# Nanobody design against an antibiotic biosynthesis monooxygenase

A binder at this site has to meet two kinds of surface at once: a helical face that mixes hydrophobic side chains with acids and amides, and a neighbouring strand whose edge offers backbone hydrogen bonds. The chemical problem is to cover the nonpolar parts while leaving the polar groups with partners. The target is an antibiotic biosynthesis monooxygenase from Alphaproteobacteria, possibly a single domain of it, and the binder is a nanobody (VHH).

Target sequence: MISLSAIVPAKPGSEAAMKAALMDMAAYVRDNEPGTVDYYISQGIERPQIFTTYERFTDQAALEAHNGSDAIAKFFEIAQPLLDGEILVFIGSEVSTRADRG

Starting nanobody: EVQLVESGGGLVQPGGSLRLSCTTSTSVSSIFLAGWYRQAPGKQRELVASILKSGRTFYADSMKGRFTISRDNARNTVFLEMNNLTTEDTAVYYCNALHYRGGEYLRSYWGQGTQVTVSS

Structure prediction before any mutation:
Amino acid sequence: MISLSAIVPAKPGSEAAMKAALMDMAAYVRDNEPGTVDYYISQGIERPQIFTTYERFTDQAALEAHNGSDAIAKFFEIAQPLLDGEILVFIGSEVSTRADRG
Amino acid sequence: EVQLVESGGGLVQPGGSLRLSCTTSTSVSSIFLAGWYRQAPGKQRELVASILKSGRTFYADSMKGRFTISRDNARNTVFLEMNNLTTEDTAVYYCNALHYRGGEYLRSYWGQGTQVTVSS
Repeated sequence: MISLSAIVPAKPGSEAAMKAALMDMAAYVRDNEPGTVDYYISQGIERPQIFTTYERFTDQAALEAHNGSDAIAKFFEIAQPLLDGEILVFIGSEVSTRADRG
Repeated sequence: EVQLVESGGGLVQPGGSLRLSCTTSTSVSSIFLAGWYRQAPGKQRELVASILKSGRTFYADSMKGRFTISRDNARNTVFLEMNNLTTEDTAVYYCNALHYRGGEYLRSYWGQGTQVTVSS
């Protein structure tokens, strides 16, 4: 299982537009990407302009399918002018599961 | 740091053609998403076409069949071929690159723009 964690900063005043763009991306993933097992988006409580994602892919091919999708291009068409700086992206291997027992 | 320099804009008659060029200071084949946007007077900036690192291309619906985005890796250049131009295509055209800085910071870079004017 490959994970992707991102921090997506929106310009002040663009929070609603960024949220809508991220939710549209999540809807596409739900309907079209069986290799994307989970796609979670949160908005900061203290800093509502900061969004985070946690994305779970079955393998590298699933990650590449997501990154090469029409939906990614569409998301960035909308989101790029809304960004307040850079997106921080970390890709990792999951080291824990819910089935894990101590 | 990525620098983008547009060229190829100008005045053209309806039905004419232009090719816009965007020279990049980084390897064009390594850019996550490159694209062309345009902004007409009094309008919002809008996507014209984009190209993913994989080479997959995307077009706004109104540009399909008339416009072609491509890239030349040897010259670090992204092109926009525009055909059958109409007065509604008059705008400033901007090159855009979404590219990694430092391996994990995805940043948006914009050129200065090049004017395209379609007028009889």

Residues are numbered sequentially along each chain, not by an antibody scheme. All structures are computed, and every effect comes from comparing predicted interfaces, not from measurement.

At the start, the nanobody's CDR1 and CDR2 lie against the helical face, spanning target residues N67 to F76. CDR3 reaches target F76 and Q80 and runs alongside target E86 to F90. Each variant is made from, and compared with, the best design so far, called the reference. Changes always refer to binder residues.

Variant 1. L106→Y + R107→Y + S108→L is predicted to destabilize the complex severely. In the reference, this CDR3 stretch does three jobs: L106 rests against target F76 and pairs its backbone with target I87, R107 forms a salt bridge with target E86, and S108 hydrogen bonds to target Q80. The variant cannot be placed reliably on the target, so its contacts are unknown. Added bulk and the loss of two polar partners are plausible causes, but the three changes cannot be separated.

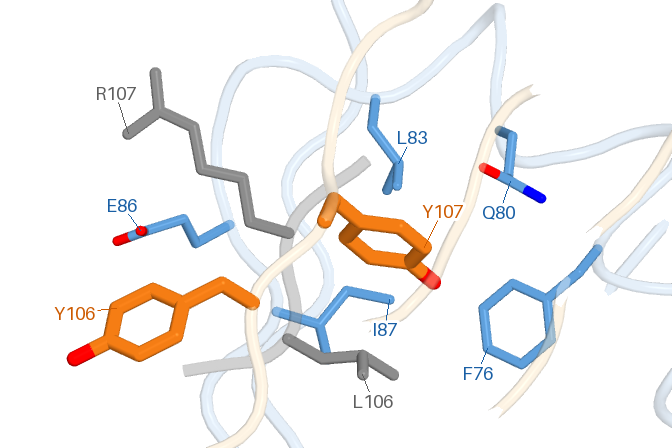
L106→Y and R107→Y laid onto the reference pose near target F76, Q80, E86 and I87, with old side chains in gray, new ones in orange and target residues in blue. Dashes in these pictures mark polar contacts in a single prediction; the description keeps to bonds found in a majority of the models.

Variant 2. With L98→A alone, the modelled interaction gets much weaker. The CDR3 leucine lies against target F76 and Q80, whereas alanine keeps no consistent contact. A methyl group is probably too short to cover the phenylalanine ring, leaving a gap between CDR3 and the helix.

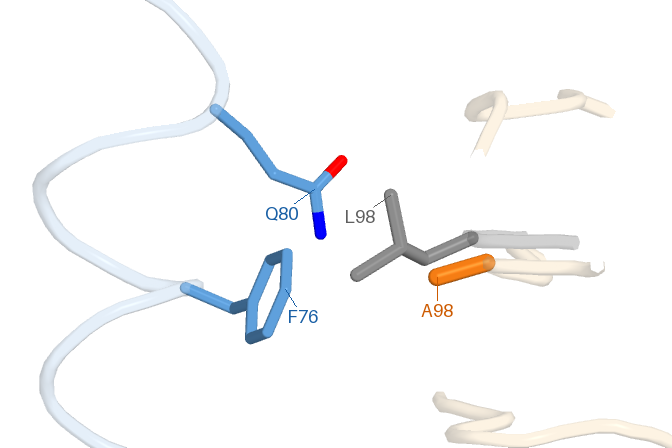
L98→A beside target F76 and Q80.

Variant 3. F58→L + Y100→A also makes the modelled interaction far weaker. In CDR2, F58 covers target S69, D70 and A73, while leucine sits further along the helix, against A73, K74 and E77. In CDR3, alanine gives up the contact that Y100 makes with target V89, although binder L106 now reaches that valine. Both changes remove an aromatic ring, and either could account for the loss.

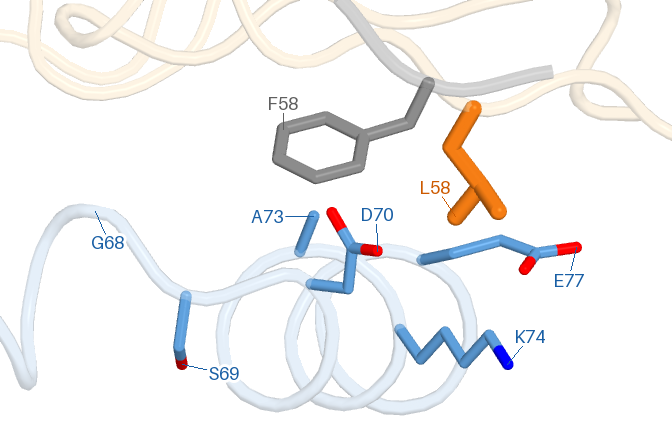
F58→L with target S69, D70, A73, K74 and E77.

Variant 4. A large destabilization is predicted for L98→Y + E104→R + L106→Y. In the reference, both leucines touch target F76, while E104 lies against target F90 and makes a backbone hydrogen bond with V89. No trustworthy pose emerges for the variant. Two tyrosines may crowd the space around F76, but that is an inference, and the charge reversal at 104 could also contribute.

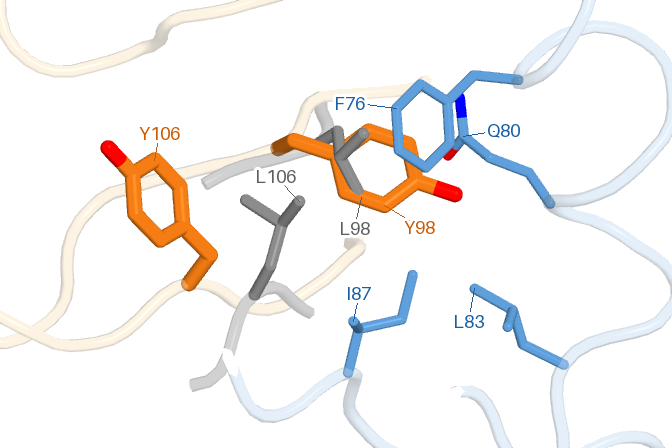
L98→Y and L106→Y laid onto the reference pose near target F76, Q80, L83 and I87.

Variant 5. R56→H + N96→Q + E104→L leaves the modelled interaction about as strong as before, and the reference stays. In CDR2, histidine replaces the salt bridge to target D70 with a hydrogen bond and close contact. In CDR3, the longer Q96 only grazes target Q80, to which N96 hydrogen bonds. L104 retains both the backbone bond to target V89 and the contact with F90, and binder R101 settles closer against target E86. Position 104 appears not to need its acid, though small gains and losses may be cancelling.

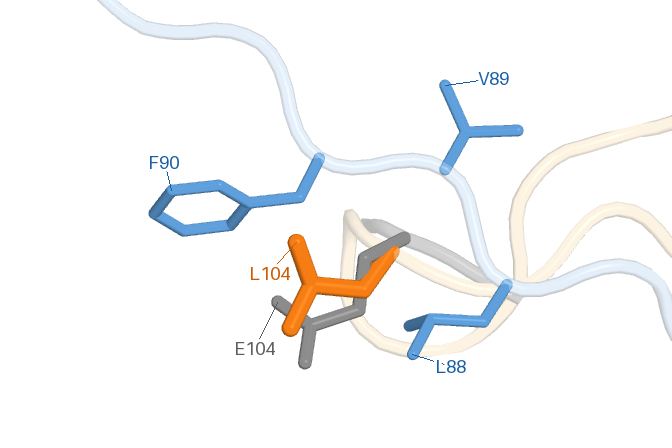
E104→L next to target L88, V89 and F90.

Variant 6. L106→H is predicted to destabilize the complex greatly. Leucine provides a nonpolar contact with target F76 right beside its own backbone bond to target I87, and with histidine the model finds no dependable binding arrangement. This single change shows that position 106 is sensitive in itself. A flat, polar ring probably fits poorly where a branched hydrocarbon sits.

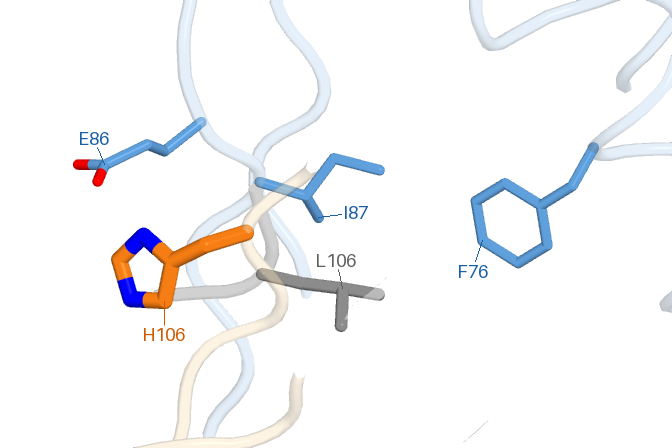
L106→H laid onto the reference pose near target F76, E86 and I87.

Variant 7. The modelled interaction weakens sharply with L52→K + R56→S + Y100→S. In CDR2, L52 simply touches target G68, whereas lysine hydrogen bonds to the G68 backbone, forms a salt bridge with D70 and reaches A73. Both serines, however, fall out of contact, giving up the R56 bridge to target D70 and the Y100 contact with target V89.

The surroundings shift too. Binder F58 trades target A73 for E77, E104 leaves target F90, Y37 bonds to the target E77 backbone and L106 reaches target V89. The new contacts evidently do not compensate. As in variant 3, a small residue at 100 accompanies a large loss without being isolated as its cause.

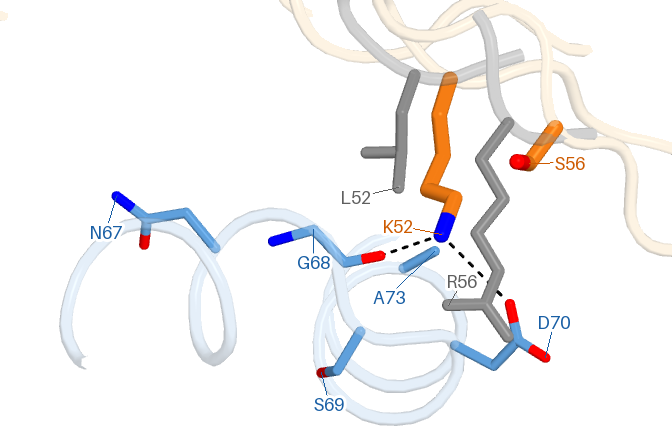
L52→K and R56→S near target G68, D70 and A73.

Variant 8. Y100→F + E104→I is predicted to stabilize the complex, and the variant becomes the reference. F100 keeps the contact with target V89, suggesting that the tyrosine hydroxyl is dispensable. I104 preserves the backbone bond to V89 and touches target L88 as well as F90. A hydrocarbon plausibly suits these two hydrophobic neighbours better than a carboxylate does, but the gain belongs to the pair of changes.

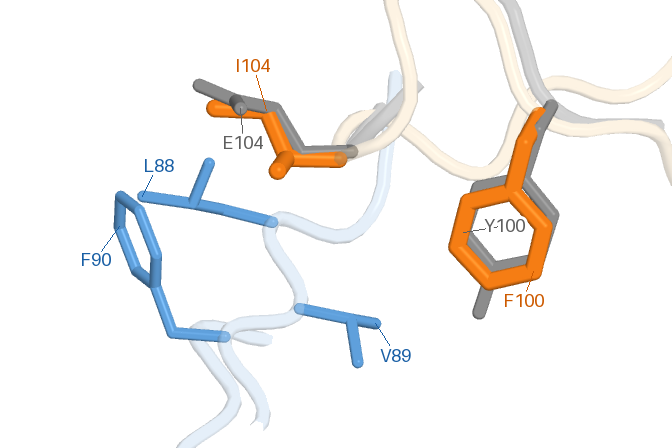
Y100→F and E104→I along target L88, V89 and F90.

Variant 9. R56→K + Y105→G weakens the modelled interaction. Lysine retains the salt bridge to target D70, so the visible damage is in CDR3. Y105 lies across target E86 and L88, while glycine only skims E86 to L88, and the neighbouring I104 loses its contact with L88. Removing the ring probably both uncovers the strand and loosens the loop, although a cost from lysine cannot be excluded.

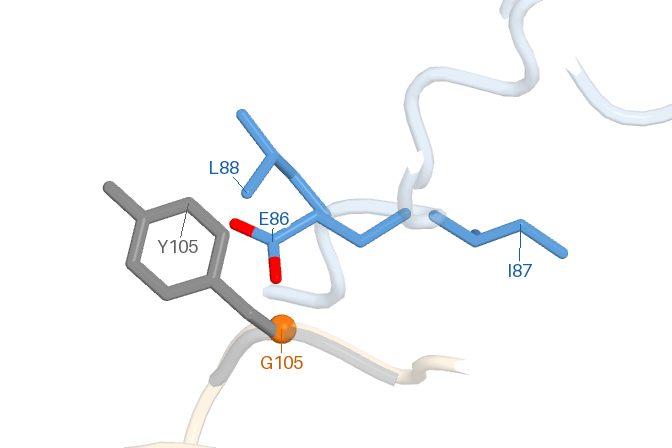
Y105→G opposite target E86, I87 and L88.

Variant 10. S54→N strengthens the modelled interaction and is carried forward. The CDR2 serine hardly reaches target G68, whereas asparagine hydrogen bonds to its backbone. Glycine leaves the main chain accessible, and the longer amide side chain seems able to span the distance. Here the gain can be assigned to one change.

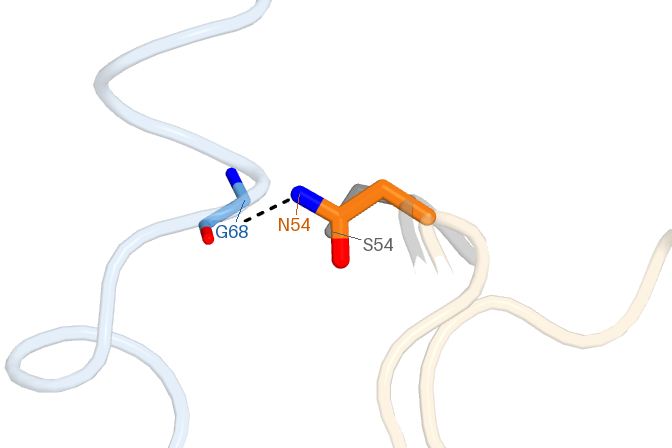
S54→N beside target G68.

Variant 11. Further stabilization is predicted for L33→I + F58→Y + G102→D, which becomes the new reference. In the preceding reference, F58 touches target A73 and K74. Tyrosine keeps both and adds contact and a hydrogen bond with E77. In CDR1, I33 holds on to target F76 but loses A73, and binder R56 draws closer to target D70. Neither glycine nor aspartate at CDR3 position 102 has a lasting target contact. The new hydroxyl is the most evident explanation, but it is not tested alone.

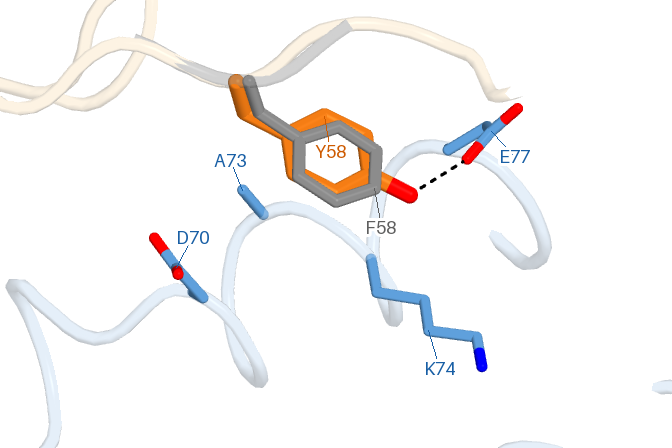
F58→Y with target D70, A73, K74 and E77.

Variant 12. R56→V + L106→M is predicted to destabilize the complex. By now R56 lies against target D70, forms a salt bridge with it and hydrogen bonds to the G68 backbone. The short, nonpolar valine only brushes those residues. Methionine reproduces the contacts of L106 with target F76 and I87, including the backbone bond. The contacts therefore point to position 56, without showing that methionine is harmless.

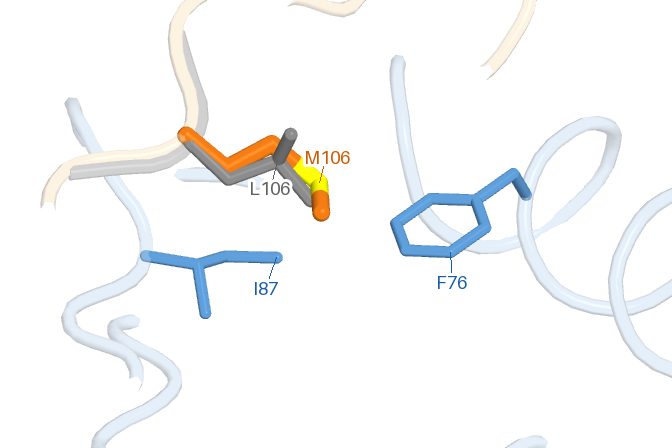
L106→M near target F76 and I87.

Variant 13. With N54→I + L98→T + Y105→N, the modelled interaction becomes much weaker. I54 still touches target G68, but its side chain cannot hydrogen bond. T98 scarcely reaches target F76, echoing the shortened side chain of variant 2. N105 keeps the contacts with target E86 and L88 and adds a hydrogen bond to E86.

Elsewhere, binder Y37, in the framework, and N96 lose their hydrogen bonds to target Q80, and Y58 no longer rests against target E77. Binder I33 gains target A73 and L106 gains target V89. The changes at 54 and 98 are the likelier causes, given the earlier single changes there.

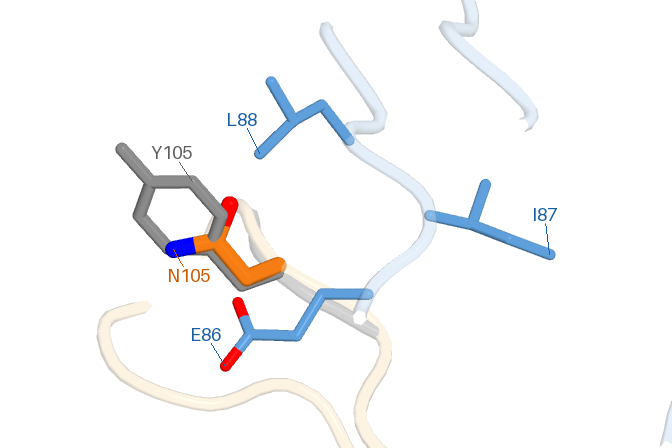
Y105→N opposite target E86, I87 and L88.

Variant 14. L106→V is enough for a large predicted destabilization. Valine keeps the backbone bond to target I87 but loses the leucine's side-chain contacts with F76 and I87. It is just as nonpolar in character, so the likely problem is its shorter reach and its branching close to the backbone. Strand pairing alone does not appear sufficient here.

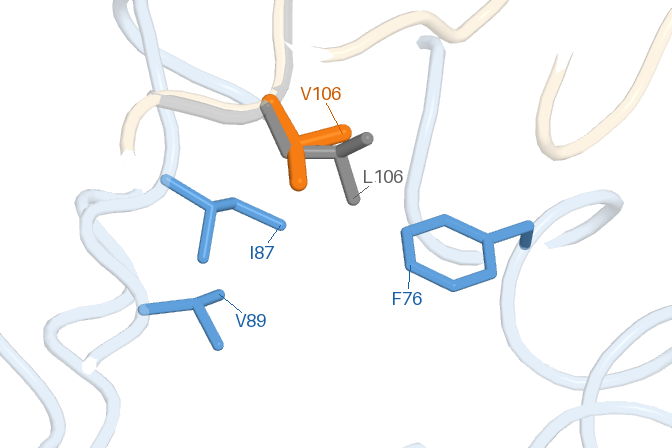
L106→V among target F76, I87 and V89.

Variant 15. I104→V has no appreciable effect on the modelled interaction, and the reference keeps isoleucine. Valine touches the same target residues, L88 and F90, and preserves the backbone bond to V89. The extra carbon seems to add little at this position, in contrast to the leucine two residues along.

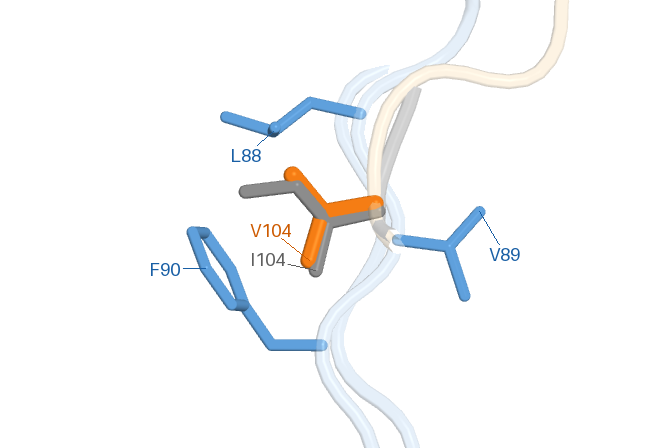
I104→V against target L88, V89 and F90.

Variant 16. L106→V + R107→D is predicted to destabilize the complex strongly. V106 touches target I87 and keeps the backbone bond, but again misses F76. D107 stays against target E86, replacing a salt bridge with two neighbouring negative charges. Repulsion is expected, but L106→V causes a large loss by itself, so the cost of the aspartate is unresolved.

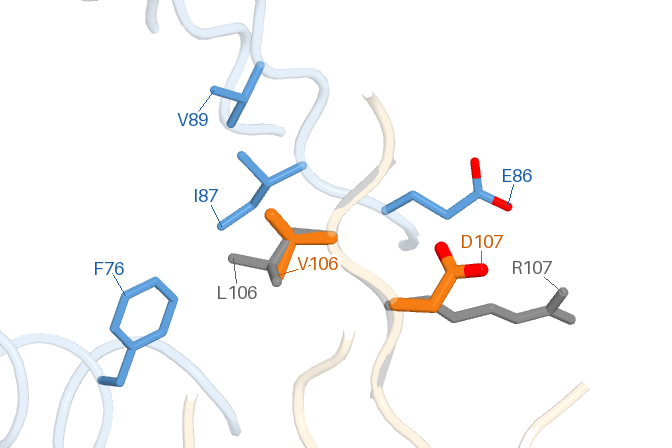
L106→V and R107→D near target F76, E86, I87 and V89.

The best design overall is variant 11, which carries L33→I + S54→N + F58→Y + Y100→F + G102→D + E104→I. Its interface is modelled with confidence, and its predicted interaction is far stronger than that of the starting nanobody.

Final nanobody: EVQLVESGGGLVQPGGSLRLSCTTSTSVSSIFIAGWYRQAPGKQRELVASILKNGRTYYADSMKGRFTISRDNARNTVFLEMNNLTTEDTAVYYCNALHFRDGIYLRSYWGQGTQVTVSS

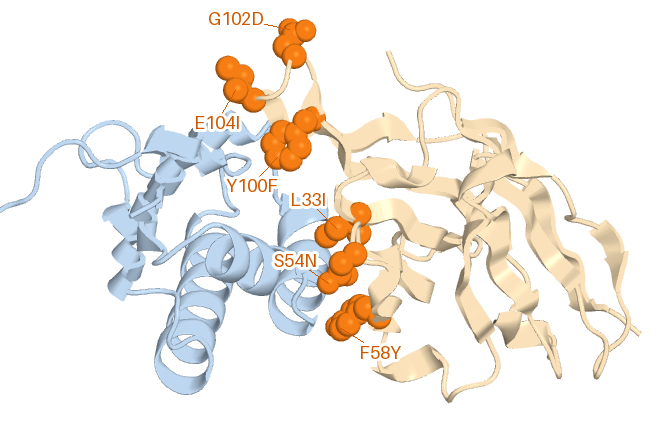
The whole final complex, with the target in pale blue, the binder in pale orange and side chains that differ from the start as orange spheres.

For this target, the predictions favor nonpolar cover around its F76, supplied by binder F32, I33, L98 and L106. The clearest evidence is for leucine at 98 and 106. Shorter side chains there are best avoided, as is histidine at 106, and tyrosine at either position appears only in variants with large predicted losses.

Along the target strand, they favor backbone pairing from binder 104 and 106 to V89 and I87, backed by hydrophobic side chains. Isoleucine and valine serve equally at 104. Aromatic rings at 100 and 105 look worth keeping, although those positions are only changed in combination.

Around these contacts, the predictions favor polar side chains long enough to reach a partner. The best supported is asparagine at 54 for the target G68 backbone. The final model also pairs R56 with target D70, Y58 with target E77, Y37, N96 and S108 with target Q80, and R101 and R107 with target E86. Short residues at 56 and an acid facing E86 are probably best avoided, and an added polar contact should not be expected to make up for lost hydrophobic cover.